The target was a DUF5615 domain-containing protein from Methanobrevibacter: MVVFNMEFICPVLGEGDERDFIAIGHAENFKIAVFTDLDMYHEGCKYLGVSGYEPIKVSDKLFKDLAKKDDEFTGIIVNIHNEKKIINKEELERL

The starting binder was a nanobody: EVQLVESGGGVVQPGGSLRLSCVASRIDDVLSAMAWYRQTPGNQRDWLATITFRGSAKYADSVKGRFTVSRDNAKNTVYLQMNSLRPEDTALYYCRDLASGYWGQGTLVTVSS

Predicted structure:
């Protein structure tokens, strides 16, 4: 597989540019929880106790843009309920 | 698992103000949107306001301009500032963690002469 735009399934509340995500950490140092597919999303939300958000497909571009605009955002956590892979700001840029 | 405890309710005259607090106790570091609702006897809980973990707020038309929601994430606390209170604002006020769907036990606000 050549270079690809990664897509994630994210718990999202709301629509459009005013969407809210599930974050982990502290207000000044937080990561956003994301999942590789719907099965991981459902398992991960059960693990986190999240039921009020909806599964939305989001590309890595959104997180790359957020990394440029928000100093308090420090990366994403992929599949927090099992592999818990952290992709920090610098790694997001290289995707 | 999250526990939510509302406080700050009481009796106030029409035109008065109250500030409600909702303290969240969490085992995890989850940051999520929070909301305020109110309920009168025999009715469903009415949504009043939502605040994202980043602090963006939305309001029901019935309270817009009079109520302000804010949060202090360092204290895991969400506030509802209620100004220009009216007798129809008398209700049991609840906060809700929108990630888990859990509710607090509520705090009573009574607006009467």
């Amino acid at each position: 597989m050549v270079v690809f735009n990664m897509e994630f399934i994210c718990p999202v509340l709301g629509e459009g540019d005013e969407r809210d995500f599930i974050a982990i950490g502290h207000a000044e140092n937080f990561k956003i929880a994301v999942f590789t597919d719907l099965d991981m999303y459902h398992e991960g939300c059960k693990y986190l106790g999240v039921s009020g958000y909806e599964p939305i497909k989001v590309s890595d571009k959104l997180f790359k843009d957020l990394a440029k605009k928000d100093d308090e955002f420090t990366g994403i956590i992929v599949n927090i309920h099992n592999e818990k892979k952290i992709i920090n700001k610098e790694e997001l840029e290289r995707l | 698992e999250v526990q939510l405890v509302e406080s700050g309710g009481g009796v106030v005259q029409p035109g008065g103000s109250l500030r409600l607090s909702c303290v969240a106790s969490r085992i995890d570091d989850v940051l999520s949107a929070m909301a305020w609702y109110r309920q009168t006897p025999g009715n469903q809980r009415d949504w009043l306001a939502t605040i994202t973990f980043r602090g963006s707020a939305k309001y029901a038309d019935s309270v817009k301009g009079r109520f302000t929601v804010s949060r202090d994430n360092a204290k895991n606390t969400v506030y509802l500032q209620m100004n220009s209170l009216r007798p129809e604002d008398t209700a049991l006020y609840y906060c809700r963690d929108l990630a888990s769907g859990y509710w607090g036990q509520g705090t009573l606000v009574t607006v009467s002469s």

The site centred on the target strand I22 to I24 and its flanking loops, together with a second stretch running from helical Y47 and L48 to loop residue Y53. The binder's first recognition loop, CDR1, made backbone hydrogen bonds with target A23 and G25. CDR2 lay against target D20 and F30 and reached the acidic D70 and E72, while CDR3 paired with the backbone of target S51 and G52. All structures here were computed, and each outcome reflects a prediction about the interface, not a measured affinity. Each trial was built on and compared with the incumbent, the best design up to that point.

Trial 1, V30F/L31G in CDR1, scored far below the starting design. Binder V30 had only grazed the target strand and L48, whereas L31 had rested on target A23, G25 and H26. The changes moved bulk from one position to its neighbour, and the variant could not be placed reliably on the target.

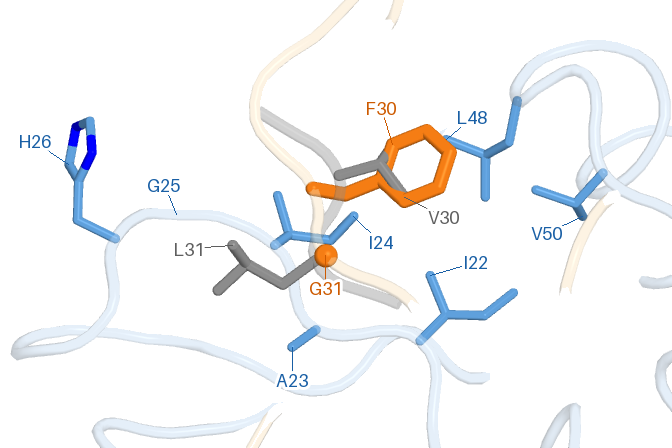
V30F/L31G is shown with old side chains in gray, new ones in orange and target residues, including I22 to H26 and L48, in blue. Here and below, any dashes link polar atoms that lie close in one sampled model; a bond that most other predictions lack is treated as absent in the text.

In trial 2, D29Y/V30F had a strongly negative predicted effect. Binder D29 had lain against target G25, their backbones hydrogen-bonded. With two adjacent aromatic rings in CDR1, no dependable pose emerged, so the fate of that contact was unknown.

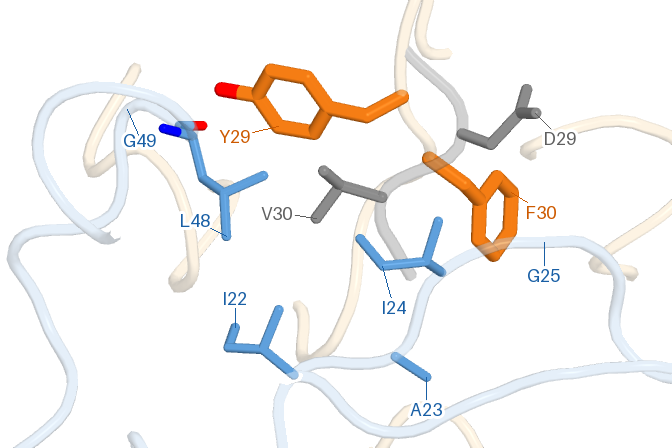
D29Y/V30F is laid onto the earlier pose beside target I22 to G25, L48 and G49.

Trial 3 combined D28N with L31G and also scored far below the incumbent. Binder D28 had merely brushed target L48. Glycine removed the leucine side chain that had covered target A23, G25 and H26, a plausible cost, although the uncertain pose could not confirm it.

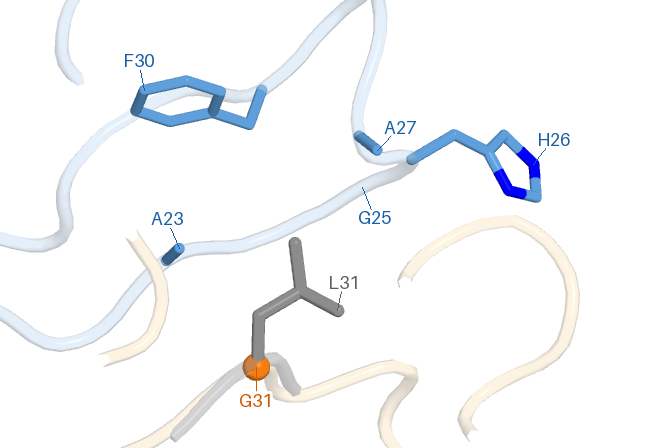
L31G is shown with target A23, G25, H26, A27 and F30.

For T52R/A99L, trial 4, the predicted effect was sharply negative. T52 in CDR2 had sat against target D20, and A99 in CDR3 had touched target V50 while bonding to the S51 and G52 backbone. Arginine might in principle pair with D20, but both replacements were larger and may have crowded close contacts. No reliable pose was found.

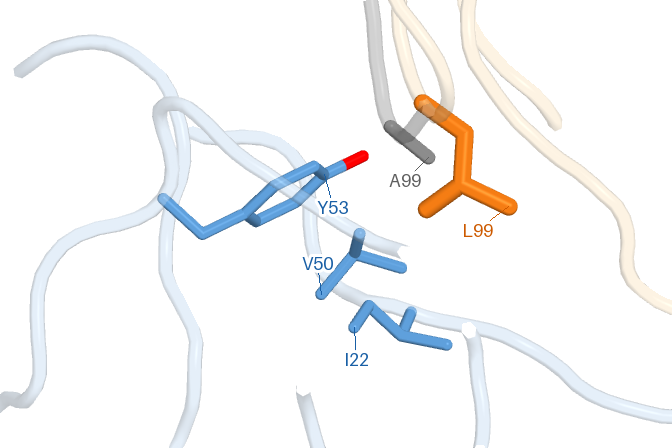
A99L appears beside target I22, V50 and Y53.

Trial 5, F53W/A99I, scored far below the incumbent. F53 in CDR2 had nestled against target D20, A23 and F30. Tryptophan enlarged that ring, while isoleucine put a branched side chain beside the backbone bonds of CDR3. Either could have spoiled the fit, and the binder's placement was uncertain.

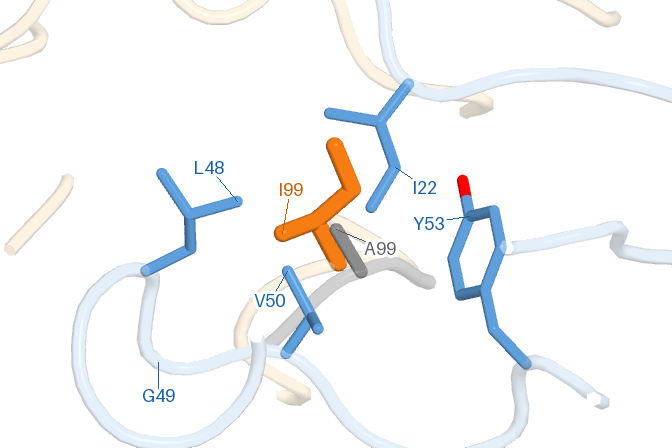
A99I is drawn among target I22, L48, G49, V50 and Y53.

The CDR2 changes F53Y/R54K had a large negative predicted effect in trial 6. Binder R54 had leaned on target F30, as F53 had, and formed salt bridges with target D70 and E72. Although the changes preserved an aromatic ring and a positive charge, they yielded no trustworthy complex, suggesting that exact shape mattered at one or both positions.

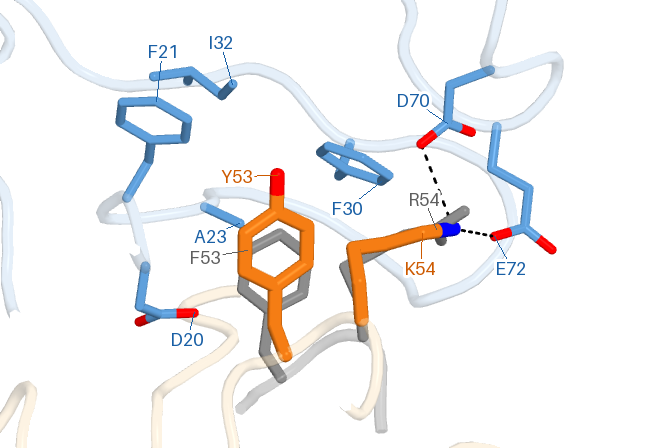
F53Y/R54K is shown near target D20, A23, F30, D70 and E72.

Trial 7 introduced L31F/S100V and scored far below the incumbent. Binder L31 had hydrogen-bonded to target A23, and S100 in CDR3 to target S51, each through its backbone. Such bonds can survive a substitution only if the new side chain fits, and the model was too uncertain to show whether these did.

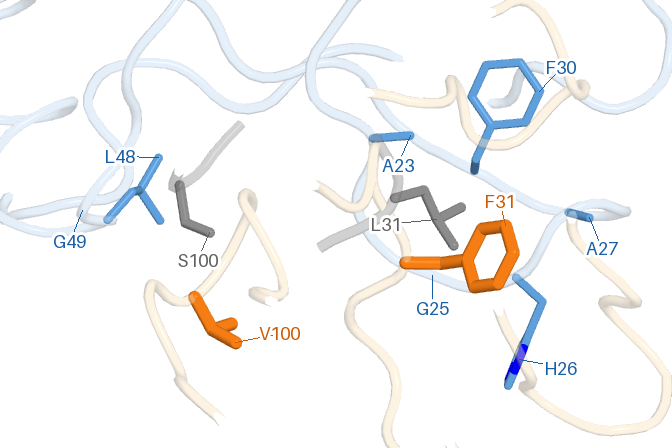
L31F/S100V appears with target A23, G25 to A27, F30, L48 and G49.

In trial 8, the predicted effect of D29S/L31D/F53L was strongly negative. The three original residues had together covered target D20, A23, G25, H26 and F30. Putting a charge in place of a packed leucine, or losing the CDR2 ring, could have been costly, but without a credible pose the cause remained open.

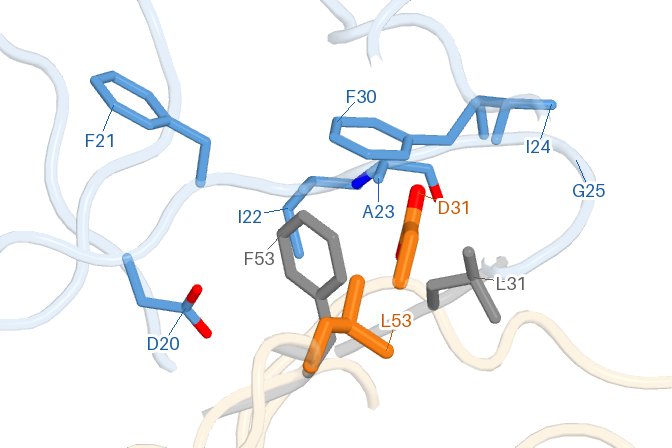
L31D and F53L are overlaid on the earlier pose with target D20 to G25 and F30.

Trial 9, D28N/S32G in CDR1, scored above the starting design and became the incumbent. Binder N28 brushed target L48 as the aspartate had, and G32, like the serine, touched the region around target D20 and Y53 only lightly. Nearby, binder V30 now settled against target L48. Removing a charge and freeing the backbone may have let the loop adjust, though neither change was tested alone. Both were carried forward.

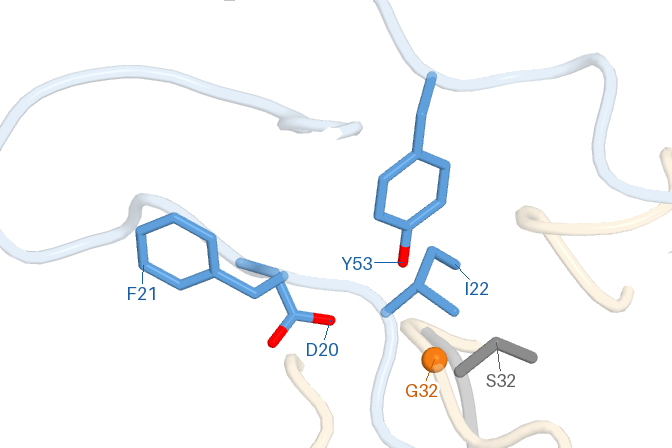
S32G is shown beside target D20, F21, I22 and Y53.

S56H/G101W, trial 10, scored far below the new incumbent. S56 in CDR2 had made no consistent contact, and G101 in CDR3 had scarcely reached target S51. The variant had no reliable pose, and these sparse contacts did not explain the loss.

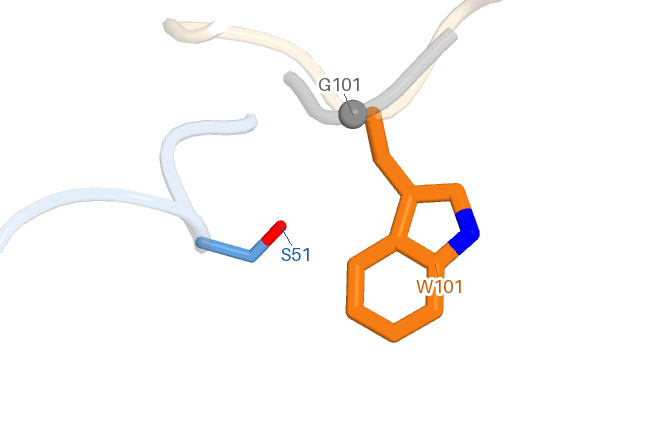
G101W is laid onto the earlier pose next to target S51.

Trial 11 applied D29Y/V30F to the incumbent, with a strongly negative predicted effect. Binder D29 had contacted target G25, and V30 target L48. As in trial 2, the variant could not be positioned with confidence, so N28 and G32 had not been enough to accommodate the two rings.

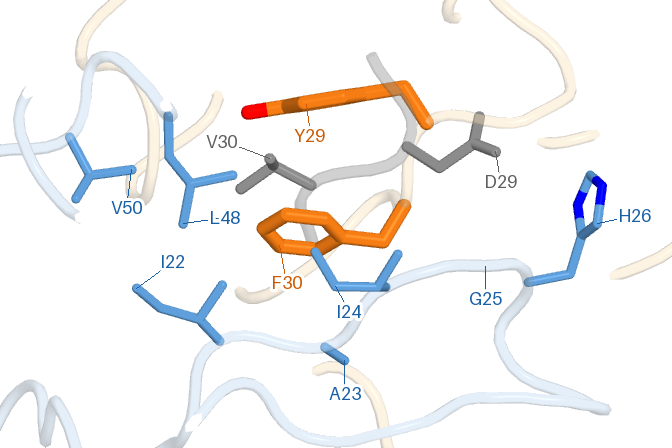
D29Y/V30F is drawn with target I22 to H26, L48 and V50.

Trial 12 returned to V30F/L31G and scored far below the incumbent. It replaced both the valine resting on target L48 and the leucine resting on target A23 and H26. As in trial 1, no convincing arrangement took the place of those contacts.

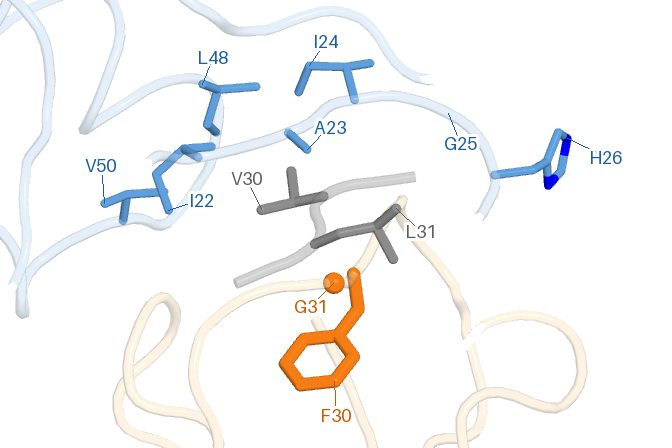
V30F/L31G is overlaid on the earlier pose near target I22 to H26, L48 and V50.

In trial 13, L31F/R54N/S100R had a large negative predicted effect. Binder F31 kept the backbone bond to target A23, but N54 lost the salt bridge to target D70, and R100 lost the hydrogen bond to target S51. Binder K58 also ceased to lie against target E18. New packing by binder V30, A33 and A99, on target I24, D20 and Y53 respectively, apparently could not repay those losses.

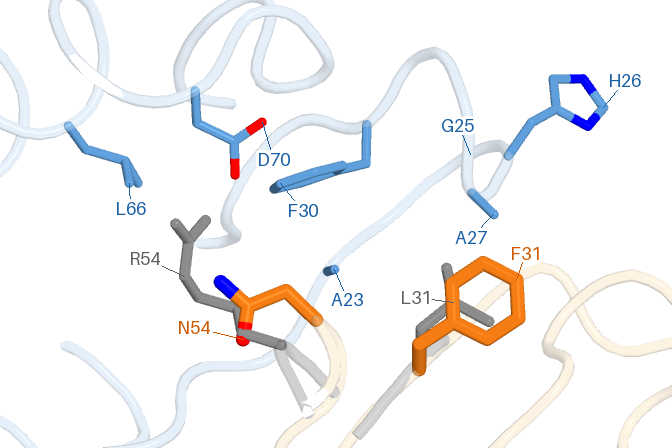
L31F and R54N appear with target A23, G25, H26, F30, L66 and D70.

D29E/G32K scored far below the incumbent in trial 14. Glutamate lengthened the side chain beside target G25, and lysine added a long, charged one where glycine had skimmed target D20, F21 and Y53. Despite the nearby acid, there may have been too little room for lysine, although the pose was too doubtful to tell.

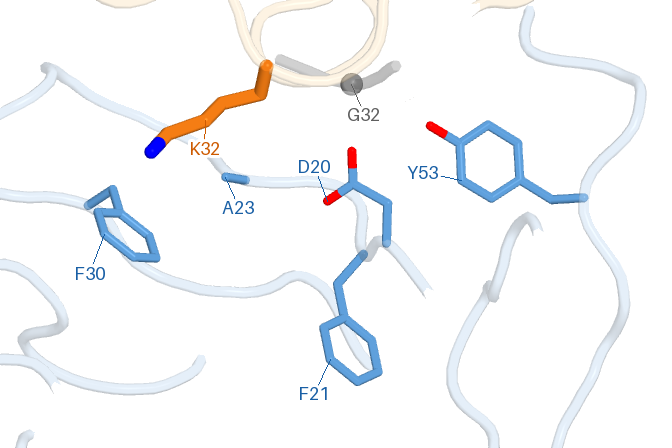
G32K is shown among target D20, F21, A23, F30 and Y53.

Trial 15 combined D29Y/V30F/L31G and scored far above the incumbent, which it replaced. The contacts of CDR1 were redistributed. Binder Y29 left target G25 for the hydrophobic patch of I22, L48 and V50. Binder F30 moved off target L48 to lie along I24, G25, H26 and A27, and gained a backbone bond to A23. G31 gave up the leucine's packing but kept its own backbone bond to target A23. In addition, binder N28 now bonded to the backbone of target Y47 and rested on L48, and binder A33 packed against target D20.

Trials 11 and 12 had each contained two of these changes on the same background, and both had scored far below that incumbent. The gain therefore depended on the combination. A likely reading was that glycine vacated the surface near target H26 for the phenylalanine, while tyrosine took over the patch at target L48. All three changes were carried forward.

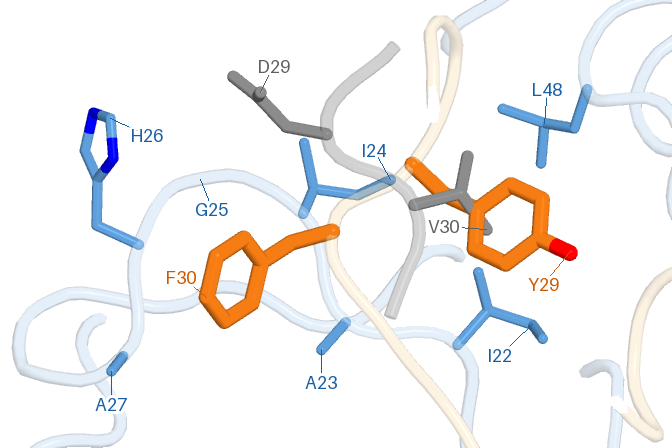
D29Y and V30F are drawn against target I22 to A27 and L48.

The predicted effect of R54K/L98Y/S100T, trial 16, was strongly negative. Binder R54 had lain along target L66 and D70, forming a salt bridge with the latter. K54 bridged to both D70 and E72 but rested on target F30 instead. In CDR3, Y98 and T100 preserved the contacts with target L13 and S51, while in CDR1, Y29 lost its packing against target L48. The lost packing may have outweighed the extra salt bridge, but no single change could be blamed.

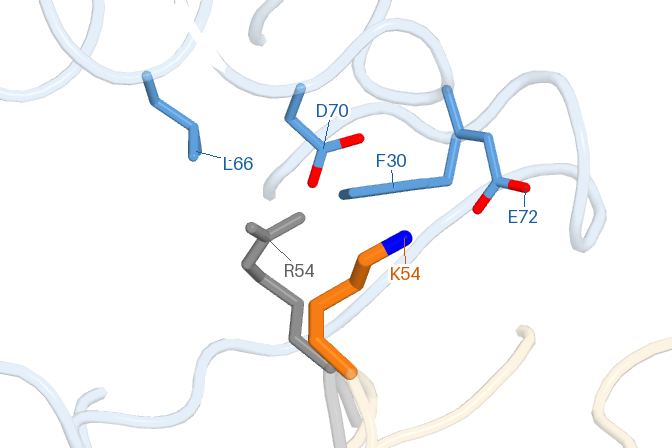
R54K is shown with target F30, L66, D70 and E72.

Trial 17, N28H/F30Y/S100G, scored below the incumbent. Binder H28 lay against target Y47 and L48 but lacked asparagine's hydrogen bond to the Y47 backbone. Binder Y30 and G100 retained their predecessors' contacts, while K58 no longer rested on target E18. The missing bond and packing offered a possible explanation, as did greater flexibility in CDR3.

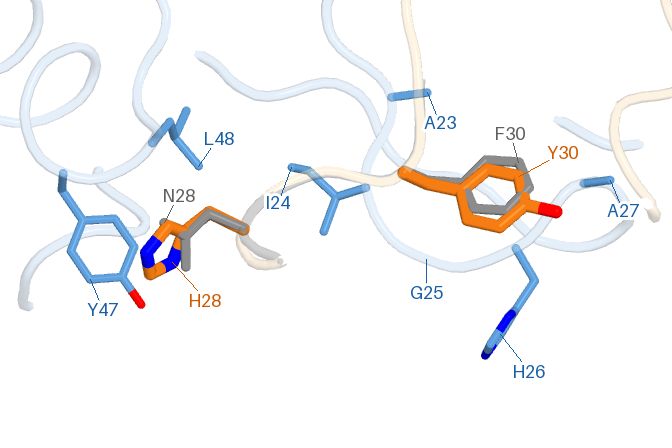
N28H and F30Y appear beside target A23 to A27, Y47 and L48.

In trial 18, Y29W/A33D/S56E scored far below the incumbent. Binder Y29 had occupied the hydrophobic patch, A33 had sat against target D20 with backbone bonds to D20 and Y53, and S56 had grazed target E18. The changes enlarged the ring and placed two acids near target acids, so crowding and repulsion were both plausible. No dependable pose was available to distinguish them.

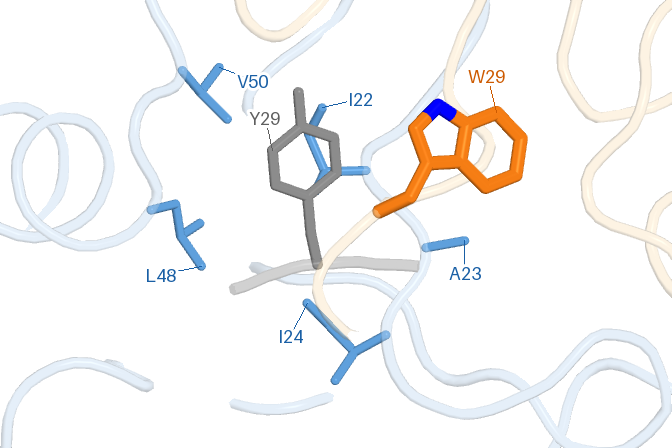
Y29W is laid onto the earlier pose with target I22 to I24, L48 and V50.

The best design was that of trial 15, which carried D28N/D29Y/V30F/L31G/S32G and scored far above the start, with a confidently predicted interface: EVQLVESGGGVVQPGGSLRLSCVASRINYFGGAMAWYRQTPGNQRDWLATITFRGSAKYADSVKGRFTVSRDNAKNTVYLQMNSLRPEDTALYYCRDLASGYWGQGTLVTVSS

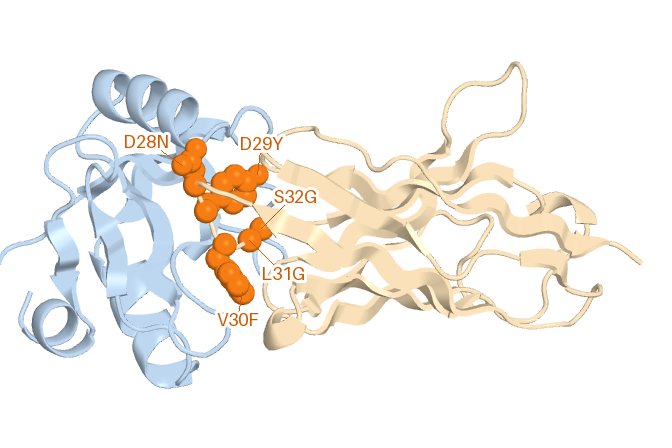
The whole final complex shows the target in pale blue, the binder in pale orange and the side chains that differ from the start as orange spheres.

Against this target, the predictions favored a CDR1 that worked as a unit: asparagine at 28 to bond with the target Y47 backbone, tyrosine at 29 to cover target I22, L48 and V50, and phenylalanine at 30 to lie along target I24 to A27. Glycines followed at 31 and 32, and the backbones of binder positions 30 and 31 both paired with target A23.

Elsewhere they favored keeping small residues where the chains came close, with binder A33 and T52 at target D20, and A99 and S100 along target V50 to Y53. Binder F53 supplied a ring for target A23 and F30, and L98 a hydrophobic contact for target L13, while the positive R54 and K58 met target D70 and E18.

The predictions disfavored variants with added bulk at binder positions 32, 52 or 99, acids facing target D20 and E18, or replacements for F53, R54 or S100, although each of these was tested only alongside other changes. They also disfavored both partial versions of the Y29, F30 and G31 arrangement, which scored well only when all three were present.